# Nanobody substitutions against an Eggerthellaceae nucleotidyltransferase domain

An aspartate on a β-strand stands out at this site, placing a negative charge close to a patch of nonpolar and aromatic side chains. It belongs to the target, a nucleotidyltransferase domain-containing protein from Eggerthellaceae, and the binder was a 125-residue nanobody. All structures and changes in binding were computed, and none was measured in the lab.

Target sequence: MQGNRFQGKGAAMTNADDIGKALAEIAPRYGIAKAFLFGSYARGEQTESSDIDLVIDLERPLGFKRSELYEALESRLGHKVDLVFGAGQLYAPVRERFDVDKVVVYAT

Starting nanobody: QVQLQESGGGLVQAGGSLRLSCAASGGSYRLKIMGWFRQAPGKEREFVAASLKGFDLTYYADSVRGRFTISRDNAKNTVYLEMNSLKPEDTAVYYCAASSLYVNPGGSPGNYDFWGQGTQVTVSS

Backbone model:
Amino acid sequence: MQGNRFQGKGAAMTNADDIGKALAEIAPRYGIAKAFLFGSYARGEQTESSDIDLVIDLERPLGFKRSELYEALESRLGHKVDLVFGAGQLYAPVRERFDVDKVVVYAT
Amino acid sequence: QVQLQESGGGLVQAGGSLRLSCAASGGSYRLKIMGWFRQAPGKEREFVAASLKGFDLTYYADSVRGRFTISRDNAKNTVYLEMNSLKPEDTAVYYCAASSLYVNPGGSPGNYDFWGQGTQVTVSS
């Protein structure tokens, strides 16, 4: 008998590792160089209704593919995602909070 | 396109309370900030409060800090403004506002992309 058949599997709750796996599958198609998790998922405080918050660093512009990226991530993860394209888009006090909270979930 | 619908305005005596609601609907936008501005007759529209979604941050104008509380329900895309200890100088049209970017929440009204039509709050003495 495996003593850990339920380890890390509490009620199918999405975590940072699951998000990293989804990005590994999806990110190359969209030219994503890095992705950082922030918000409740980065702190391990997420609920079933929590959105997945990501800062995305792109190698190349998305053009018209922004909606496709949202759909791909949301379909794969089963949760709404909220994307910020580059930490420079953040108002400075918010960026300071992001730098404390962030978790790298994808990097090329 | 995102639409913002305010409710909960009305007439109240000084010292009283009101709760405003603003529901966002339409579009596929992911709103980063939802908040409230107000405009009294003959005055410029001024910032009241804002809630930043991903960071659980709230911002208040100094004139309302400690009396007003902003909160939100992400599942309903709704923001609330609980207004306590109301004063006659709180009388204004209150506008819900939202941004798709993490801009300065207490900055210019021009930082906000979407606006409701407003709800009147009148505080009598």

Residues are numbered sequentially along each chain, without an antibody numbering scheme. Substitutions always refer to the binder, and "the parent" means the best design at the time of each trial.

## Trial 1: K53W

Lys53 in CDR2 formed salt bridges with the target's Asp51 and Asp82. The K53W variant, set against the parent, was a weaker predicted binder. Tryptophan found no stable contact, although the binder's Tyr102 gained a hydrogen bond to Asp82. Removing a positive charge from between acidic residues probably accounted for the loss.

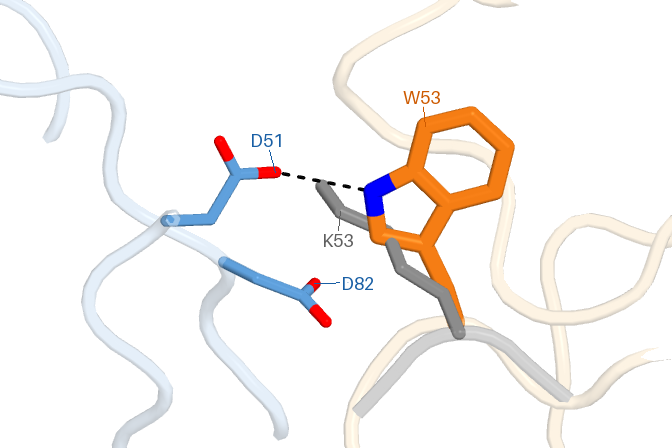
K53W beside Asp51 and Asp82, with the old side chain gray, the new one orange and target residues blue. The close-ups each come from a single predicted structure, whose polar contacts are dashed; the text counts only contacts that most of the models share.

## Trial 2: R30K and D56F

Arg30 in CDR1 lay against the target's Tyr70, and Asp56 in CDR2 paired with its Arg43. The double variant's affinity was estimated to be far lower than the parent's. The complex could not be modelled reliably. Lysine lacks arginine's flat guanidinium group and phenylalanine cannot form a salt bridge, so either substitution could have been responsible.

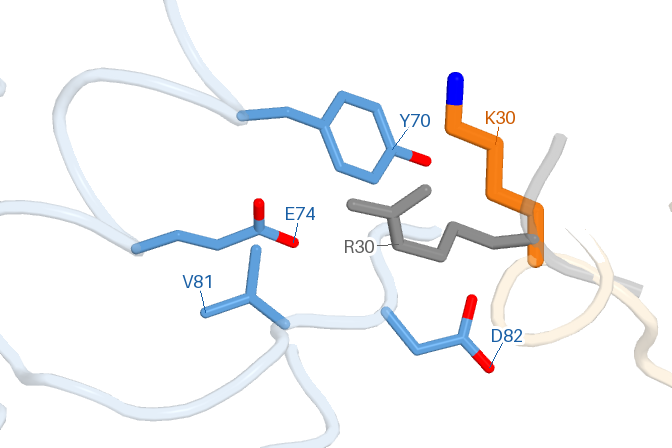
R30K with target residues Tyr70, Glu74, Val81 and Asp82.

## Trial 3: L101G and N104Q

In CDR3, Leu101 had no lasting target contact, while Asn104 rested on the target's Tyr91. As a result of L101G and N104Q, much predicted affinity was lost. No dependable binding geometry emerged. Glycine may have loosened the loop, or the longer glutamine may have fitted poorly against Tyr91.

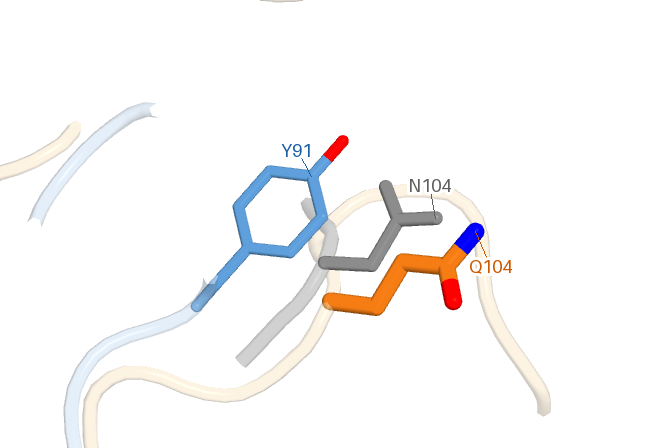
N104Q next to the target's Tyr91.

## Trial 4: Y29F and I33V

Neither Tyr29 nor Ile33, both in CDR1, touched the target consistently. The variant carrying Y29F and I33V was modelled as a weaker binder than the parent. The new residues also stayed clear, while the binder's Arg30 gained contact with the target's Asp82. These contacts did not explain the decline.

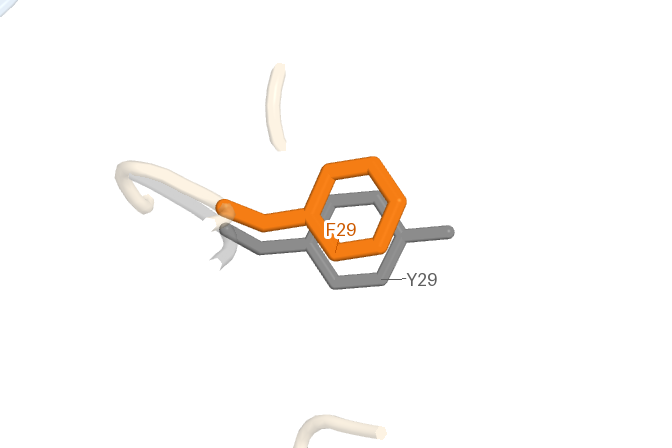
Y29F, with no target residue near enough to be drawn.

## Trial 5: K32F

Lys32 in CDR1 lay along the target's Asp82, formed a salt bridge with it and hydrogen-bonded to the backbone of Leu83. The K32F variant's affinity was estimated to be lower than the parent's. Phenylalanine still touched Asp82 but made neither polar interaction, suggesting that lysine's charged tip mattered more than simply filling the space.

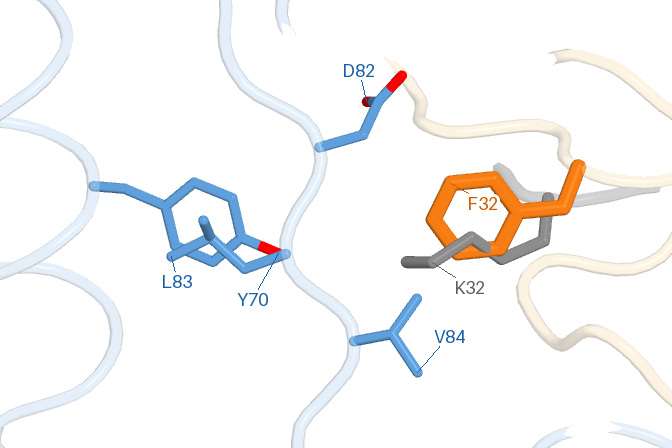
K32F among target residues Tyr70, Asp82, Leu83 and Val84.

## Trial 6: Y102M

Tyr102 in CDR3 nestled against the target's Val84, Leu90 and Val94, and its backbone hydrogen-bonded to that of Tyr91. With Y102M, predicted affinity was lost. Methionine kept the backbone bond and the Leu90 contact but missed both valines. A slender, flexible chain probably covered this patch less well than the ring.

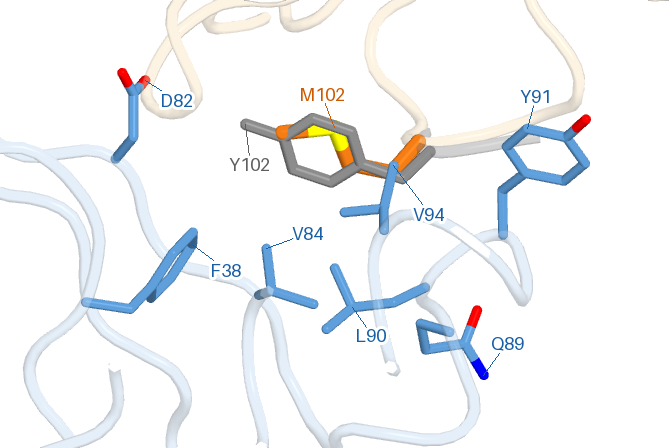
Y102M with surrounding target residues including Val84, Leu90, Tyr91 and Val94.

## Trial 7: L57Y

Leu57 in CDR2 only grazed the target's Val94 and Arg97. The L57Y variant, set against the parent, was expected to be a much weaker binder. Its placement on the target was uncertain. Tyrosine's shape may have suited this spot poorly, but leucine's faint contacts did not explain so large an effect.

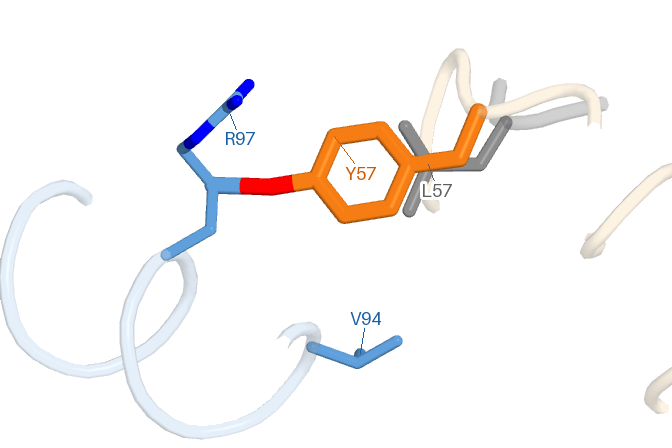
L57Y near the target's Val94 and Arg97.

## Trial 8: N111P

Asn111 in CDR3 made no persistent contact with the target. The N111P variant's computed affinity was far below the parent's. No reliable complex was obtained. Proline restricts the backbone and lacks an amide hydrogen, so it may have distorted the loop that presents the binder's Tyr102.

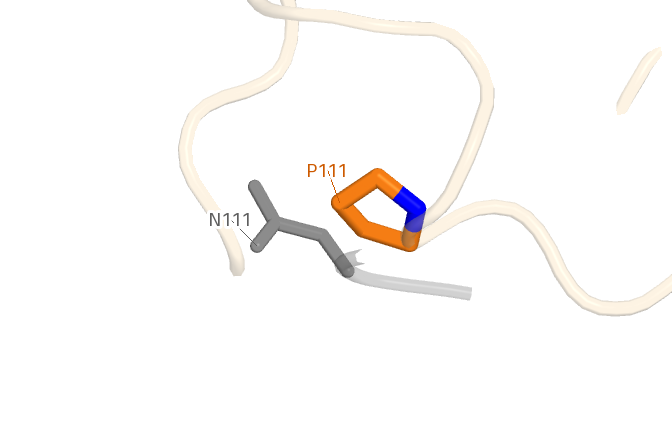
N111P, with no target residue close enough to show.

## Trial 9: L57E and V103M

Leu57 brushed the target's Val94 and Arg97, and Val103 in CDR3 lightly touched its Tyr91. As a result of L57E and V103M, predicted affinity fell sharply. The binding arrangement was again uncertain, leaving no evidence that glutamate paired with Arg97. Replacing leucine may have been costly, as in trial 7, but methionine's share could not be separated.

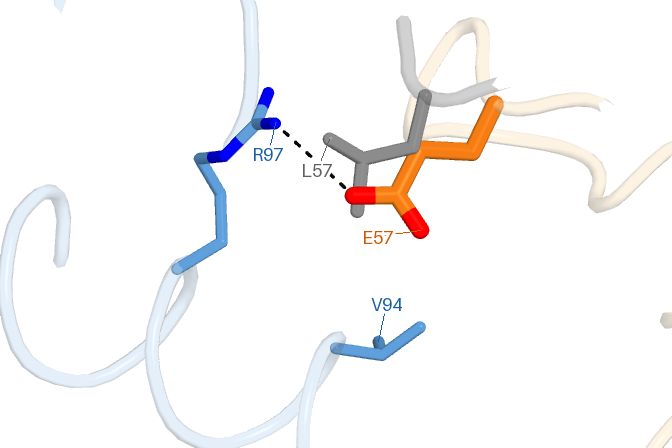
L57E near the target's Val94 and Arg97.

## Trial 10: Y59L

Tyr59 in CDR2 skimmed the target's Tyr91, Pro93 and Val94. The Y59L variant was a weaker predicted binder than the parent. Leucine settled against Tyr91, while the binder's Asp56 lost its salt bridge to the target's Arg43. A small shift of CDR2 was possible, though the contacts gave no clear explanation.

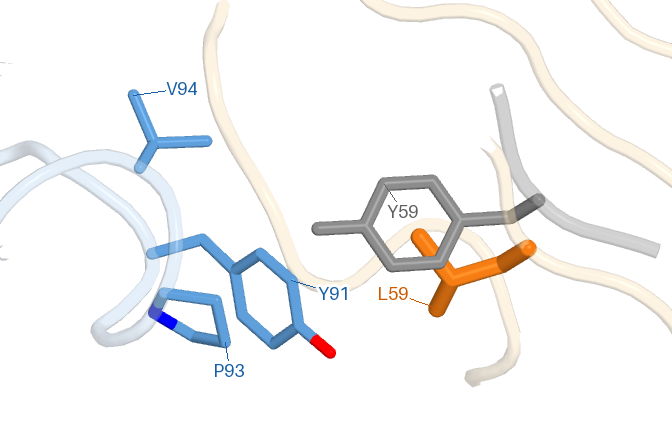
Y59L beside the target's Tyr91, Pro93 and Val94.

## Trial 11: G54T

Gly54 in CDR2 made only glancing contact with the target's Phe38, Gly39 and Asp53. The G54T variant's affinity was estimated to be far higher than the parent's, and it became the new parent.

Threonine leaned against Phe38, and the binder's Tyr102 gained a hydrogen bond to the target's Asp82. Meanwhile, the binder's Lys53 lost its salt bridge to Asp82, Asp56 lost its pairing with Arg43, and Phe55 lost contact with Phe98. The small branched side chain probably filled a gap and steadied the loop, outweighing those losses.

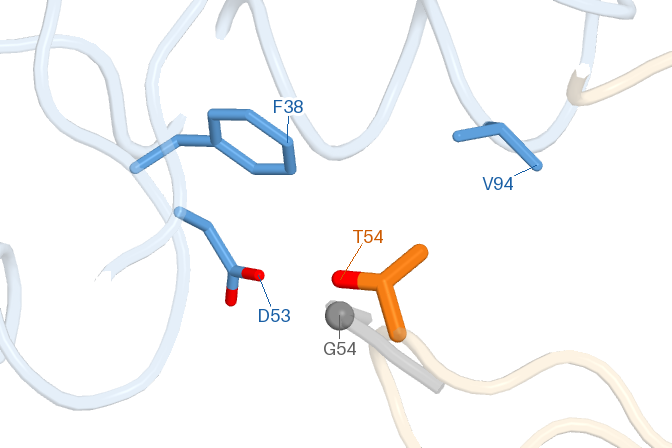
G54T with target residues Phe38, Asp53 and Val94.

## Trial 12: F55L

Phe55 in CDR2 sat against the target's Phe38, Val94 and Arg97. As a result of F55L, predicted affinity was lost relative to the G54T parent. Leucine retained only the Arg97 contact. It probably lacked the reach and flat face needed to span this pocket.

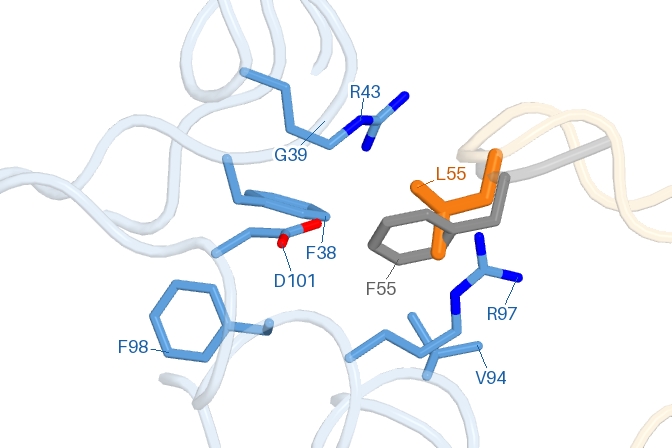
F55L among target residues including Phe38, Val94, Arg97 and Phe98.

## Trial 13: Y102P

In the parent, Tyr102 hydrogen-bonded to the target's Asp82, touched Val84 and Leu90, and kept its backbone bond with Tyr91. The Y102P variant was modelled as a far weaker binder. Proline preserved all of these except the Asp82 bond. Elsewhere, the binder's Thr54 reached the target's Val94, and Phe55 regained Phe98. Losing the phenol group, perhaps along with backbone flexibility, likely outweighed these additions.

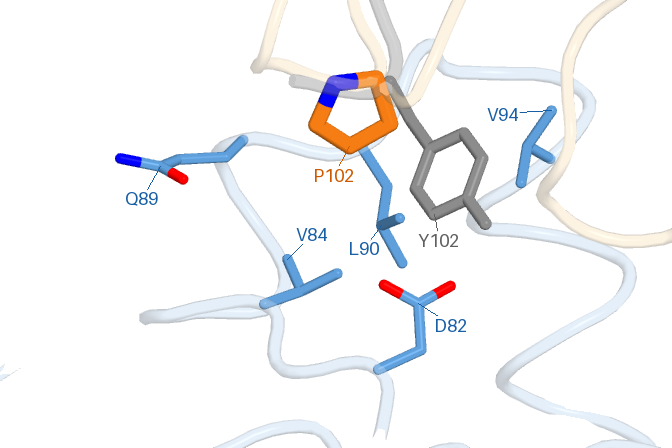
Y102P with target residues including Asp82, Val84 and Leu90.

## Trial 14: Y102W

Tryptophan replaced the same tyrosine, which linked the target's Asp82 to Val84, Leu90 and the Tyr91 backbone. The Y102W variant's affinity was estimated to be far lower than the parent's.

Tryptophan kept Leu90 and the backbone bond and touched Val94, but lost Asp82 and Val84. In CDR1, Lys32 lost its bond to the target's Leu83, and Arg30 left Tyr70 for Asp82 and the like-charged Lys80. The larger ring apparently disturbed its neighbors. Together, the replacements at 102 suggested that tyrosine's shape and hydroxyl both suited this spot.

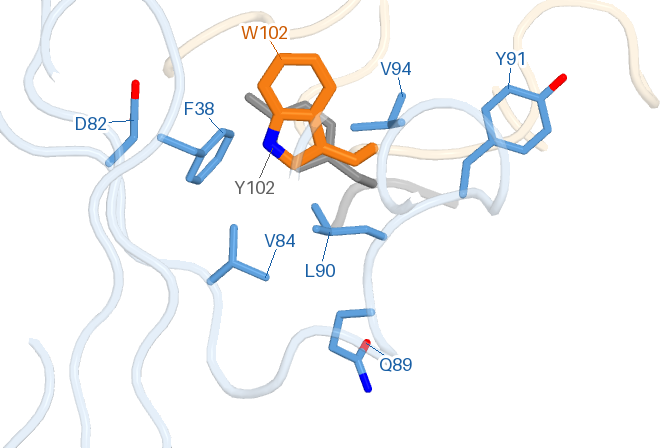
Y102W with target residues including Asp82, Val84, Leu90 and Val94.

## Trial 15: F55Y and V103A

Phe55 contacted the target's Phe38, Val94 and Arg97, while Val103 just reached its Tyr91. As a result of F55Y and V103A, predicted affinity was gained, and both were carried forward.

Tyr55 kept phenylalanine's contacts, extended to Gly39 and Asp101, and hydrogen-bonded to Asp101 and the backbones of Arg97 and Phe98. Ala103 remained marginal. The binder's Leu57 also settled against Arg97, and Tyr102 against Asp82. The added hydroxyl offered a plausible explanation, but neither substitution was tried alone.

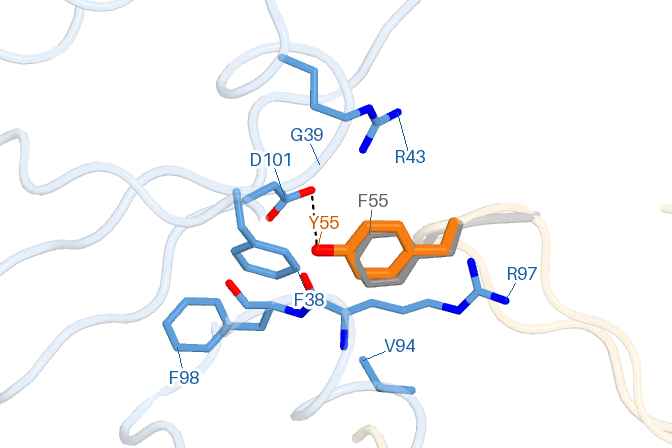
F55Y among target residues including Phe38, Arg97, Phe98 and Asp101.

## Trial 16: L57V

Leu57 now rested against the target's Arg97. The L57V variant, set against the parent, was a much weaker predicted binder. Valine scarcely reached Arg97, and the binder's Tyr102 lost its close packing with the target's Asp82. Since every variant replacing Leu57 fared badly, leucine's particular shape may have helped position CDR2.

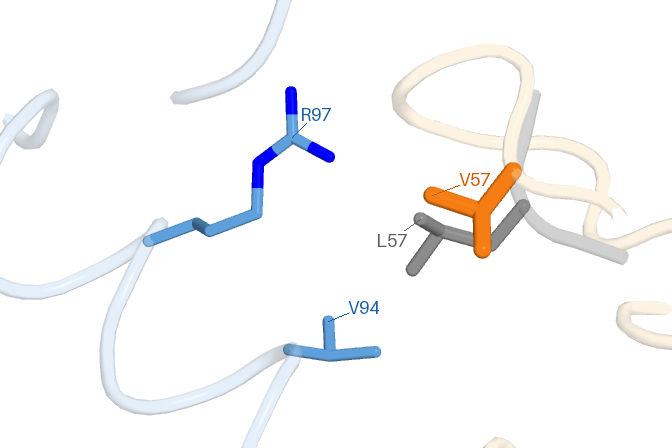
L57V near the target's Val94 and Arg97.

## The resulting design

The best design came from trial 15 and carried G54T, F55Y and V103A. It was predicted to bind far better than the starting nanobody, and its interface was modelled with confidence.

Final nanobody: QVQLQESGGGLVQAGGSLRLSCAASGGSYRLKIMGWFRQAPGKEREFVAASLKTYDLTYYADSVRGRFTISRDNAKNTVYLEMNSLKPEDTAVYYCAASSLYANPGGSPGNYDFWGQGTQVTVSS

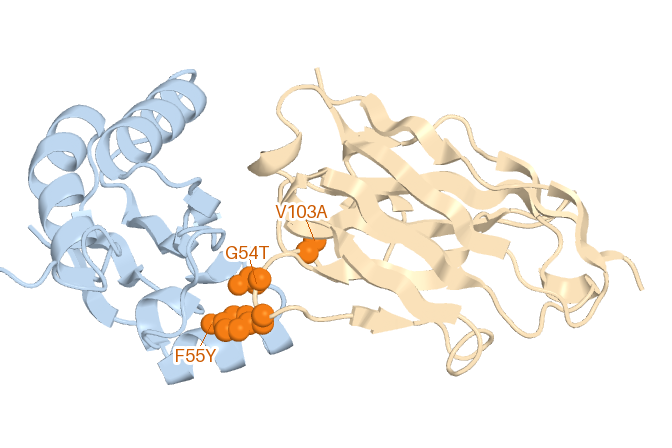
The final complex, with the target pale blue, the binder pale orange and side chains differing from the start as orange spheres.

## What the target wants

At the target's acidic residues, the predictions favored lysines: binder position 32 for Asp82 and the Leu83 backbone, and position 53 for Asp51. They favored a small branched residue at 54, where threonine met Phe38 and, in the final model, hydrogen-bonded to Asp53.

The preferred designs also used aromatic rings with polar tips. Tyr102 covered the target's Val84 and Leu90 while bonding to Asp82. Tyr55, introduced together with Ala103, spanned Phe38, Val94 and Arg97 while bonding to Asp101. At the edges, the final binder placed Leu57 against Arg97, Arg30 against Tyr70, Tyr29 against Lys80, and Tyr59, Asn104 and Pro105 around Tyr91.

The predictions disfavored aromatic replacements for the lysines, leucine at 55 or 59, and every replacement tried at 57 and 102. They also argued against treating loop residues away from the target as free to change, particularly to proline.